# Side-chain replacements in a nanobody against an ArsR-type protein

The starting design is a nanobody modelled against an HTH arsR-type domain-containing protein from Methanobacterium, where it covers a largely helical, hydrophobic surface. All structures here are computed, and the binding outcomes drawn from them are predictions, not measurements.

Target sequence: MLTEFFRNYPRIRVIDLLLSHPYTEYSKKDIAECADIARGTLYEFFDELNKYKLIKPTRKIGNTQLYSIDMDSLAVKALNAFQNILAATGIGEEVEVHGEVEDIDGLFNDIDKIFEDEMGSR

Starting nanobody: QVQLVESGGGLVQAGDSLRLSCAASGRTDGIYFMGWFRQAPGKERERVASIIIPIGKIDYADSVKGRFTISRDNAKRTLYLQMNTLKPEDTAVYYCAALLVDMAPYWGQGTQVTVSS

Predicted complex (target, then binder):
Amino acid sequence: MLTEFFRNYPRIRVIDLLLSHPYTEYSKKDIAECADIARGTLYEFFDELNKYKLIKPTRKIGNTQLYSIDMDSLAVKALNAFQNILAATGIGEEVEVHGEVEDIDGLFNDIDKIFEDEMGSR
Amino acid sequence: QVQLVESGGGLVQAGDSLRLSCAASGRTDGIYFMGWFRQAPGKERERVASIIIPIGKIDYADSVKGRFTISRDNAKRTLYLQMNTLKPEDTAVYYCAALLVDMAPYWGQGTQVTVSS
């Protein structure tokens, strides 16, 4: 869905994957394979996904660290609200429009909190 | 990464107009939110005007509604803030901000706007 409004870049493909599978745990290898991108490409931006709280470490299996989407973070909440608004406005050709438009104010408020947290973390 | 550069600030009289510009460069393809924030001396930074780029939705702070207009140049990734009927209370450093789809936040360095009575 996000790739309909942004270019089909590796970073956006990974974000779409994570939003579509909120309870799945992935290794970095799994993320690259499922998003159909090279592992070297994932490594260019992976640390930013953790830094901005899109993903969180969960558990290790052997020496492999697993990650999942951080459903409790403001970042993920804002992205979900954004997708719901896009679906409700009928902009996406591959997305069913079923939502309510009331989330627009909520999206602006979530974005405000993200910037407030950034300023507070200095 | 993204760089934001503000321009257009200055010293003006109450009732005057100013137009601020914010040029975005770098990896701008993923920007989905841009906005203007301001911080007056001794105050917390507050959002003034903002836009969610893909859907064109705009929000204004109550204190600037009807006086300020946010817009952008579709080709240049430049955000504008037209500030009309300026008041001394609008005196602040104005910051451009952007949020990328991976939720990475970016700030400009700010531009001073001073409105004398």

Residues are numbered sequentially along each chain, without an antibody numbering scheme.

The nanobody's CDR1 and CDR2 loops lie against target Phe6, Phe82, Phe108 and Ile111. CDR3 reaches across target Arg11, Tyr52, Leu79 and Phe115. The framework also takes part: its Phe37 and Trp107 meet target Phe115, and its Arg47 forms a salt bridge with target Asp112. Each trial alters the baseline, the best design so far, and is compared with it.

1. D29W with I52V ranks worse. Binder Asp29 in CDR1 hydrogen-bonds to target Tyr9, while Ile52 in CDR2 rests against target Phe82, Leu107 and Phe108. Tryptophan removes the carboxylate and valine shortens the hydrophobic side chain. The variant has no reliable pose, and either replacement could be responsible.

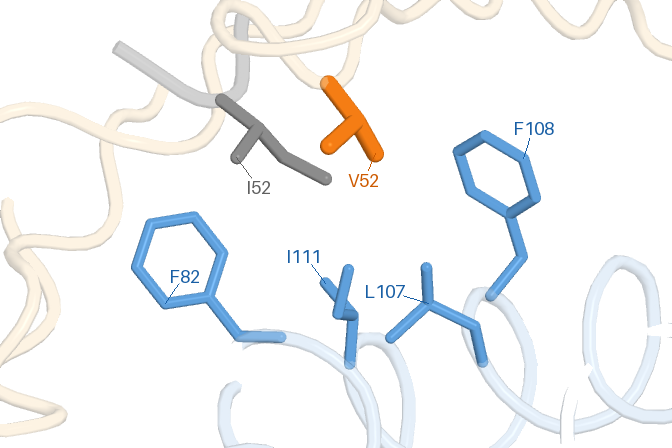
I52V beside target Phe82, Leu107, Phe108 and Ile111, with the old side chain gray, the new one orange and target residues blue. Throughout, dashed lines are the polar contacts of just the one model drawn; some don't hold up in repeat predictions, and the text doesn't count them.

2. Pairing Y32H with I52T reduces predicted binding. Binder Tyr32 in CDR1 contacts target Phe6, Phe82 and Ile111, next to the patch covered by Ile52. Both new side chains are smaller and more polar, which may suit this oily surface poorly, but the pose is uncertain and their effects cannot be separated.

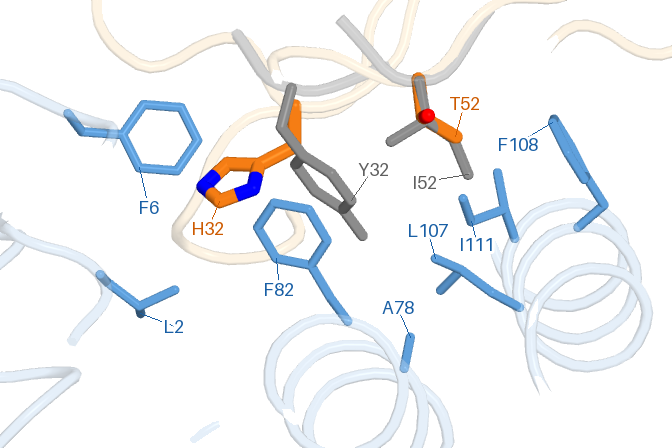
Y32H and I52T, overlaid on the earlier pose, near target Phe6, Phe82, Phe108 and Ile111.

3. With A97L and A98Q, the design ranks worse. In CDR3, Ala97 lies against target Phe115 and Ala98 only grazes it. Enlarging both may crowd the base of the loop, although no dependable model shows this. The starting design remains the baseline.

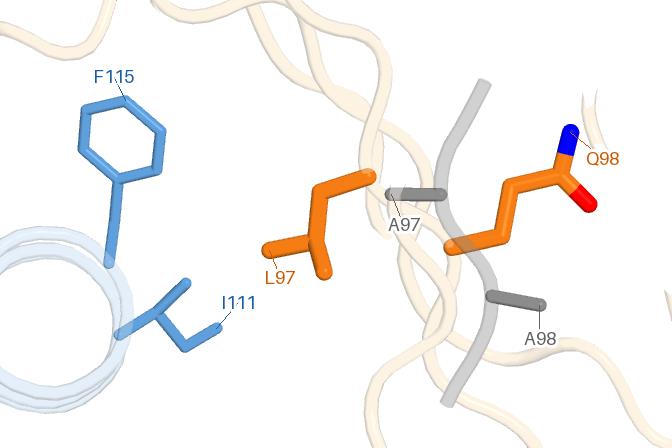
A97L and A98Q near target Ile111 and Phe115.

4. D102S improves predicted binding. Asp102 in CDR3 forms a salt bridge with target Arg11 but also sits close to the negative charge of target Glu48. Serine gives up the bridge and instead touches Glu48 and hydrogen-bonds to it. Turning a repulsion into a hydrogen bond with a small side chain plausibly outweighs the loss. Elsewhere, binder Arg27 gains a salt bridge to target Glu44, and Asp29 loses its hydrogen bond to target Tyr9. Ser102 joins the baseline.

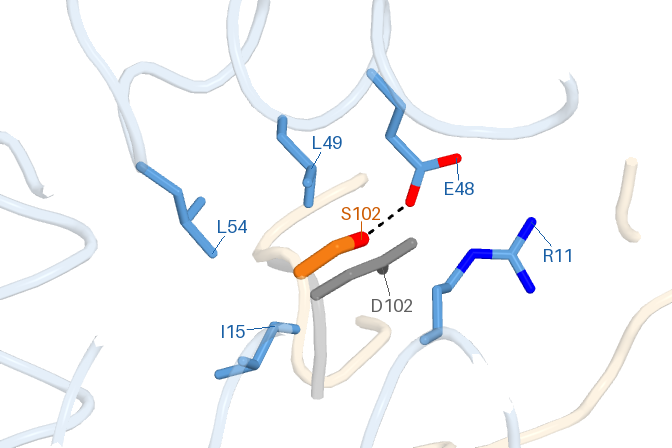
D102S beside target Arg11 and Glu48.

5. I52S together with P105L ranks far worse. Serine removes most of the hydrocarbon that binder Ile52 presents to target Leu107, Phe108 and Ile111. Leucine replaces a rigid CDR3 proline that contacts target Tyr52, Phe115 and Glu118. The variant cannot be placed with confidence, and neither replacement can be singled out.

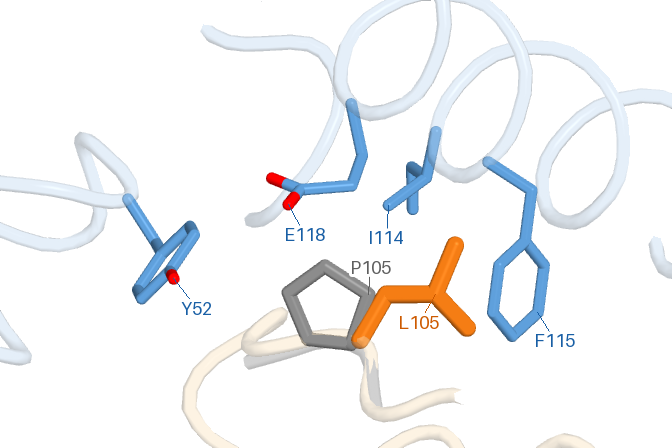
P105L, overlaid on the earlier pose, near target Tyr52, Phe115 and Glu118.

6. K57I sharply reduces predicted binding. Lys57 in CDR2 touches target Ile104, so a hydrophobic replacement might seem suitable, yet no reliable pose results. The contacts do not explain why, though lysine's reach and flexibility may matter.

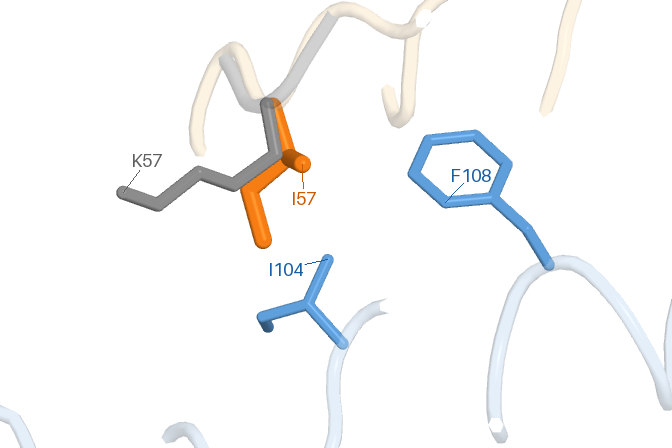
K57I, overlaid on the earlier pose, near target Ile104 and Phe108.

7. P54Q ranks far worse. Pro54 in CDR2 rests on target Phe6 and Phe82. Glutamine is more polar and frees the backbone, which might unsettle the loop in this baseline, but its placement is too uncertain to tell.

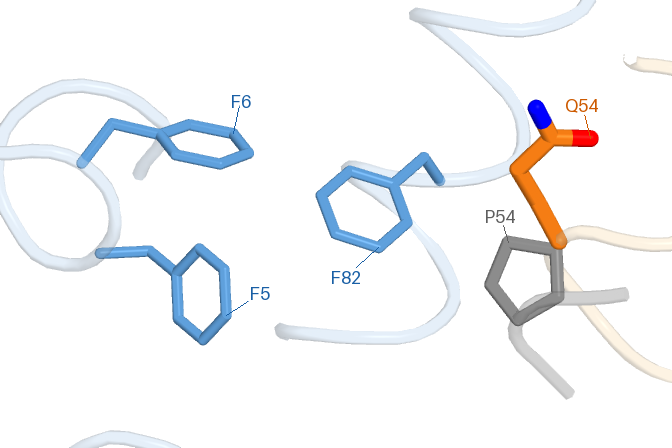
P54Q near target Phe5, Phe6 and Phe82.

8. After S102N, predicted binding is greatly reduced and the pose is in doubt. Asparagine, like binder Ser102, is neutral and could donate a hydrogen bond to target Glu48. It is about as large as the original aspartate, however, which suggests that size or geometry matters here as well as charge.

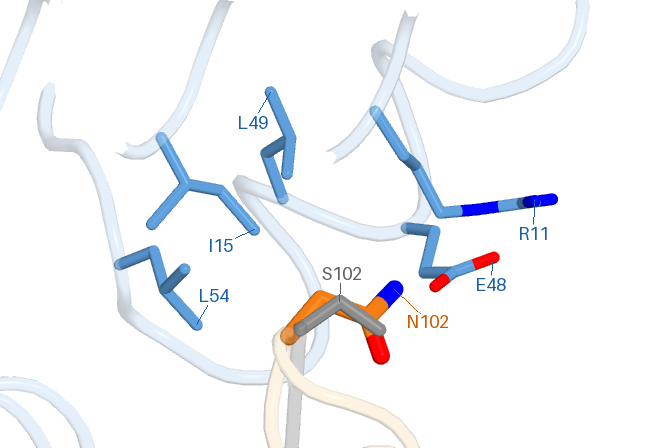
S102N, overlaid on the earlier pose, near target Arg11 and Glu48.

9. I52T alone ranks far worse. Threonine keeps the branching of binder Ile52 but is shorter and brings a hydroxyl toward target Leu107, Phe108 and Ile111. Although no trustworthy pose emerges, the isolated replacement suggests that this patch needs isoleucine's nonpolar shape.

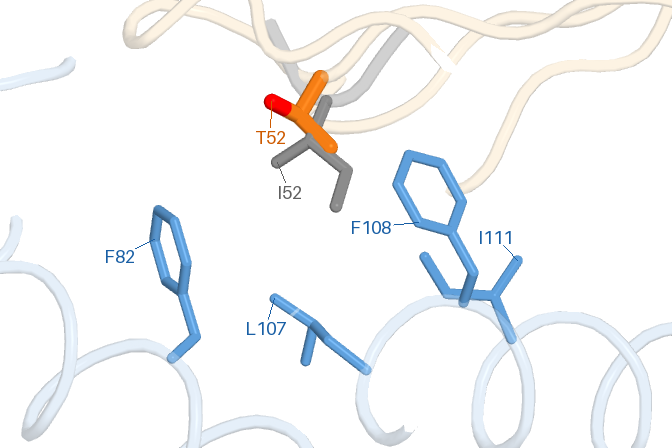
I52T, overlaid on the earlier pose, near target Phe82, Leu107, Phe108 and Ile111.

10. A98V greatly reduces predicted binding and leaves the pose unresolved. Binder Ala98 makes only marginal contact with target Phe115, so lost contacts hardly explain the result. A larger side chain may instead disturb the shape of CDR3.

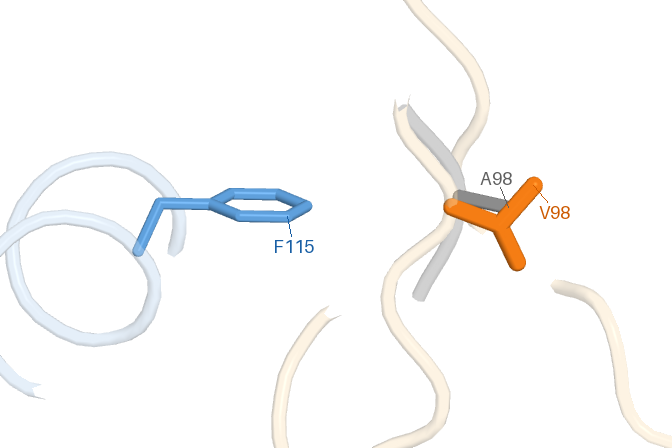
A98V, overlaid on the earlier pose, near target Phe115.

11. G30L ranks better. Gly30 in CDR1 only brushes target Phe6, Tyr9 and Ile12, whereas leucine settles against target Tyr9 and Arg11. The benefit probably comes from covering surface that glycine leaves bare. Binder Asp29 also recovers its hydrogen bond to target Tyr9, while Arg27 loses its bridge to target Glu44. Leu30 is carried forward with Ser102.

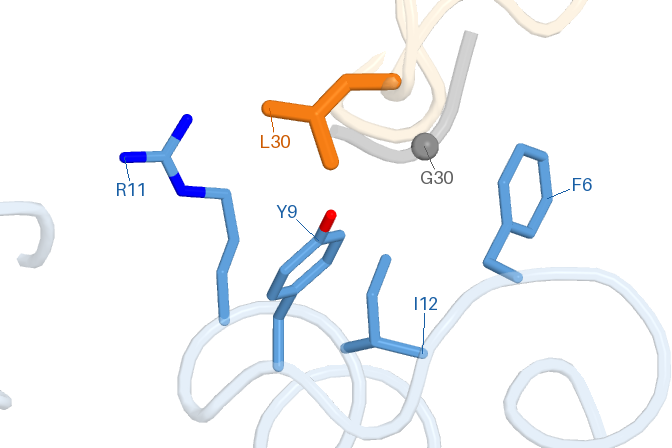
G30L beside target Phe6, Tyr9, Arg11 and Ile12.

12. With A104R, predicted binding is much reduced. Ala104 in CDR3 lies against target Tyr52. Arginine could in principle pair with nearby target Glu48, but no credible pose supports this, and the long side chain may simply lack room.

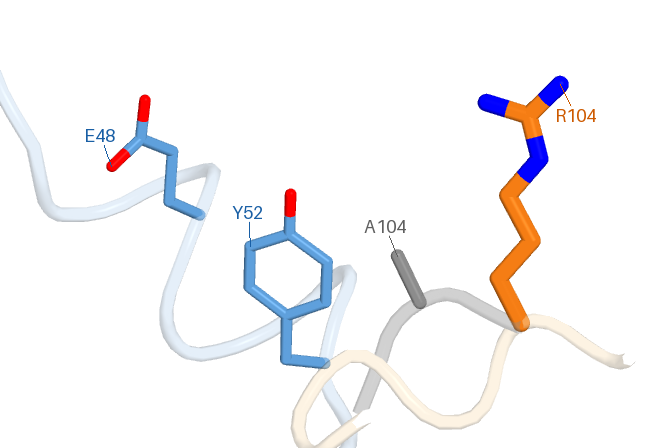
A104R near target Glu48 and Tyr52.

13. A104P ranks far worse, with an uncertain pose. Proline is compact, but it removes a backbone NH and stiffens the loop just before binder Pro105. The arginine and proline results together suggest that the fit against target Tyr52 tolerates little change in bulk or backbone shape.

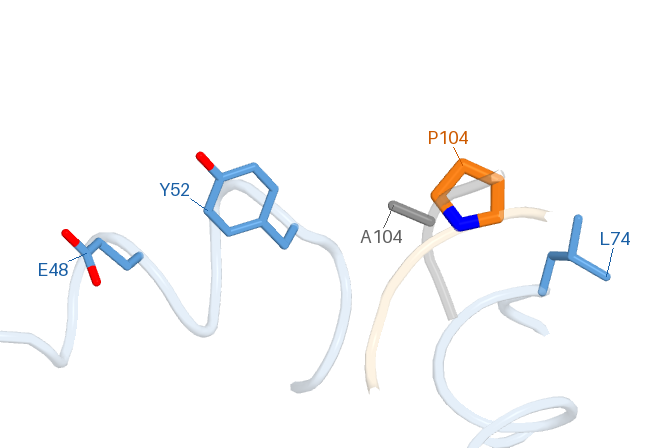
A104P near target Glu48, Tyr52 and Leu74.

14. Y32H by itself strongly reduces predicted binding. Binder Tyr32 now contacts target Phe6 and Phe82, and histidine offers them a smaller, more polar ring. Poorer hydrophobic coverage is a reasonable inference, though the variant cannot be positioned reliably.

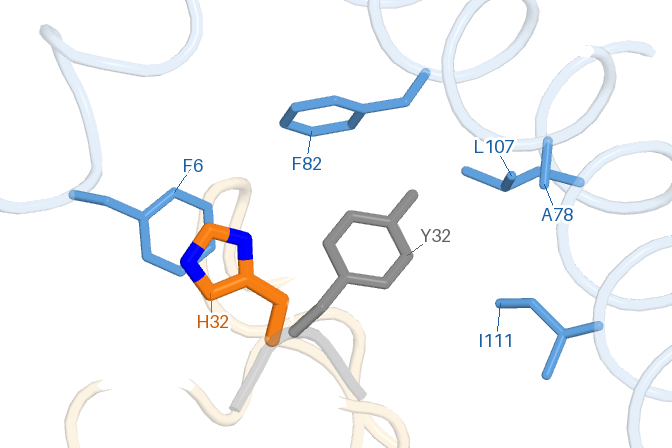
Y32H, overlaid on the earlier pose, near target Phe6, Phe82 and Ile111.

15. Y32W greatly improves predicted binding. Tryptophan keeps tyrosine's contacts with target Phe6 and Phe82 and extends to target Leu107 and Ile111. The order of histidine, tyrosine and tryptophan suggests a hydrophobic hollow that rewards a larger ring. Nearby, binder Ser50 gains contact with target Phe108 and Arg47 hydrogen-bonds to target Asn109, although a few contacts lapse, including that of binder Phe37 with target Phe115. Trp32 enters the baseline.

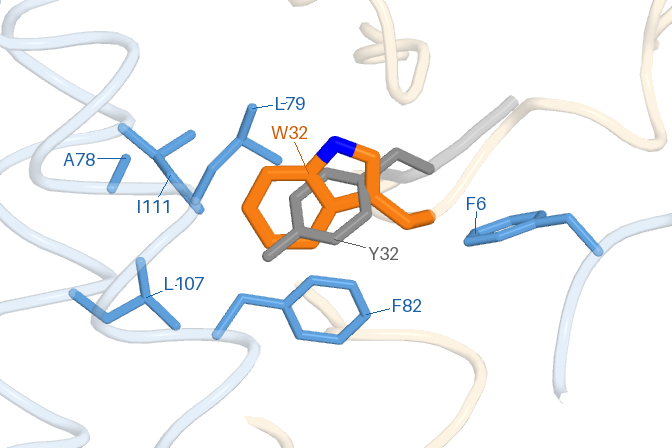
Y32W among target Phe6, Ala78, Phe82, Leu107 and Ile111.

16. The combination of I52P and I55F ranks far worse. In CDR2, Pro52 keeps contact with target Phe108 but loses isoleucine's contacts with target Phe82 and Leu107. Binder Phe55 retains target Ile85 and Leu86 and adds Phe82. The loss at position 52 may outweigh this gain, but the pairing leaves the cause open.

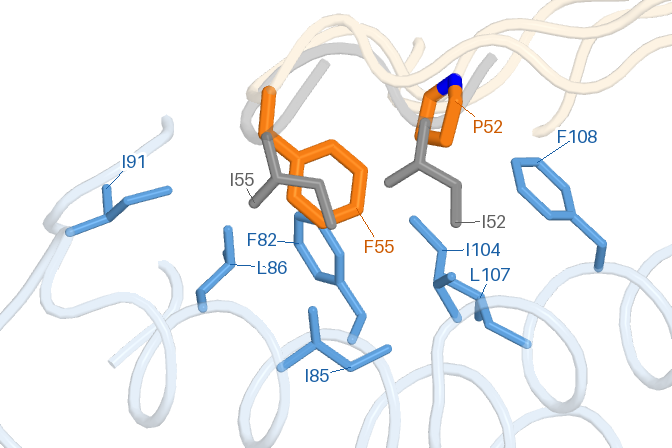
I52P and I55F near target Phe82, Ile85, Leu86, Leu107 and Phe108.

17. I52M with L99W markedly reduces predicted binding. Methionine replaces the branched binder Ile52 with a flexible chain. Tryptophan adds bulk where Leu99 in CDR3 already meets target Ile111 and Phe115. Both are hydrophobic, so shape may be the difficulty, but the model is inconclusive and neither is tested alone.

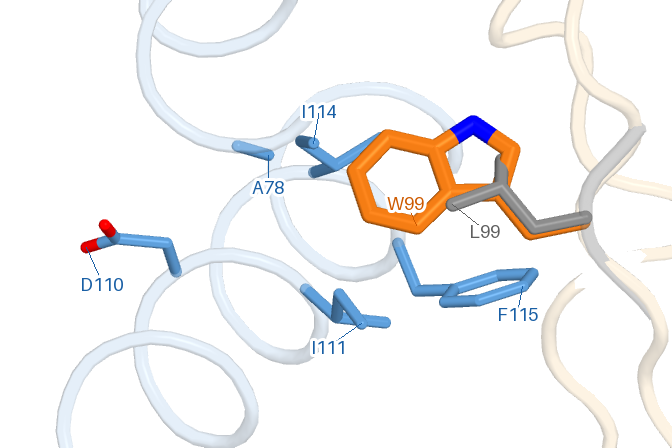
L99W, overlaid on the earlier pose, near target Ile111, Ile114 and Phe115.

18. A97E ranks far worse and yields no secure pose. Binder Ala97 presents a methyl group to target Phe115. Glutamate brings both bulk and charge to that contact, and either could be costly.

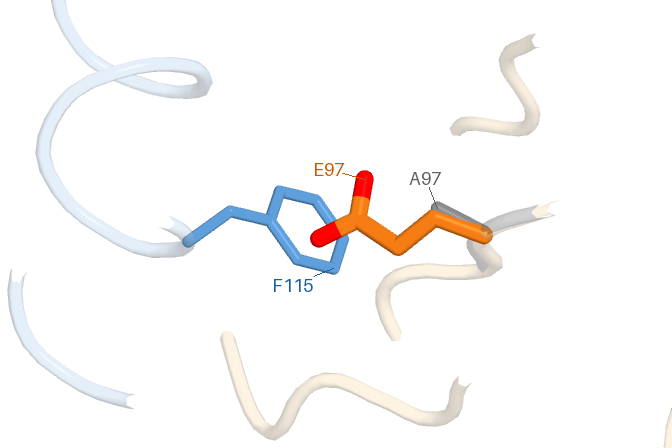
A97E, overlaid on the earlier pose, near target Phe115.

19. P54Q together with G56S improves predicted binding. Binder Pro54 now touches only target Phe82, while glutamine reaches both Phe6 and Phe82. Neither glycine nor serine at CDR2 position 56 makes a lasting target contact, and binder Phe37 regains target Phe115. P54Q alone ranks far worse in trial 7, so its effect appears to depend on context: Ser56, the newer Leu30 and Trp32, or some combination. Both replacements are kept.

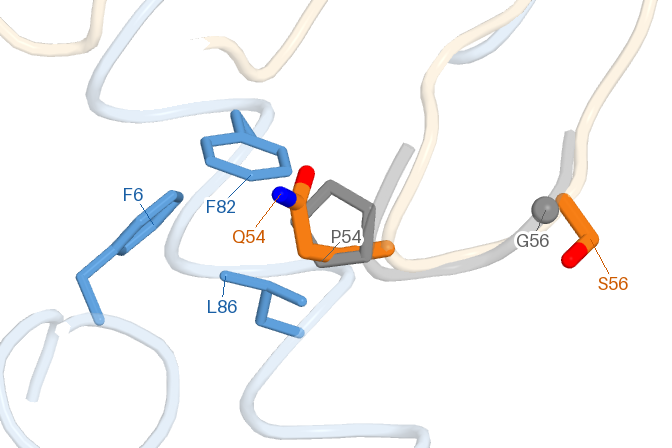
P54Q and G56S near target Phe6, Phe82 and Leu86.

The best design carries G30L, Y32W, P54Q, G56S and D102S. It ranks far better than the start, and its interface is predicted with confidence.

Final nanobody: QVQLVESGGGLVQAGDSLRLSCAASGRTDLIWFMGWFRQAPGKERERVASIIIQISKIDYADSVKGRFTISRDNAKRTLYLQMNTLKPEDTAVYYCAALLVSMAPYWGQGTQVTVSS

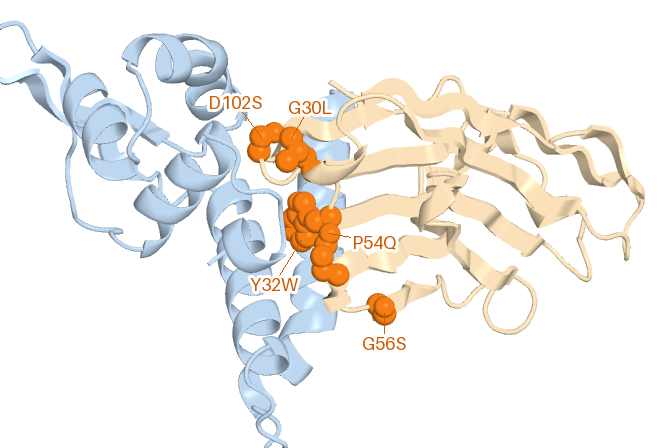
The final complex, with the target pale blue, the binder pale orange and side chains that differ from the start as orange spheres.

Against this target, the predictions favor closely fitted hydrophobic side chains. They call for a large aromatic at binder position 32, against target Ala78, Phe82, Leu107 and Ile111, and for isoleucine at 52, against target Phe82, Leu107 and Phe108. Binder Phe33, Phe37, Leu99, Pro105 and Trp107 surround target Phe115, and Met103 covers target Leu54, Ala75 and Leu79, although these contacts are not tested individually. At the edges, the models prefer leucine at binder position 30 beside target Tyr9, and a small, neutral hydrogen-bond donor at 102 facing target Glu48. Gln54 is favored only in the company of the other retained replacements.

The predictions argue against smaller or more polar side chains at binder positions 32 and 52, against enlarging the alanines at 97, 98 and 104, and against isoleucine in place of Lys57. They reward added bulk where target surface remains uncovered, as at positions 30 and 32, but not as a general rule.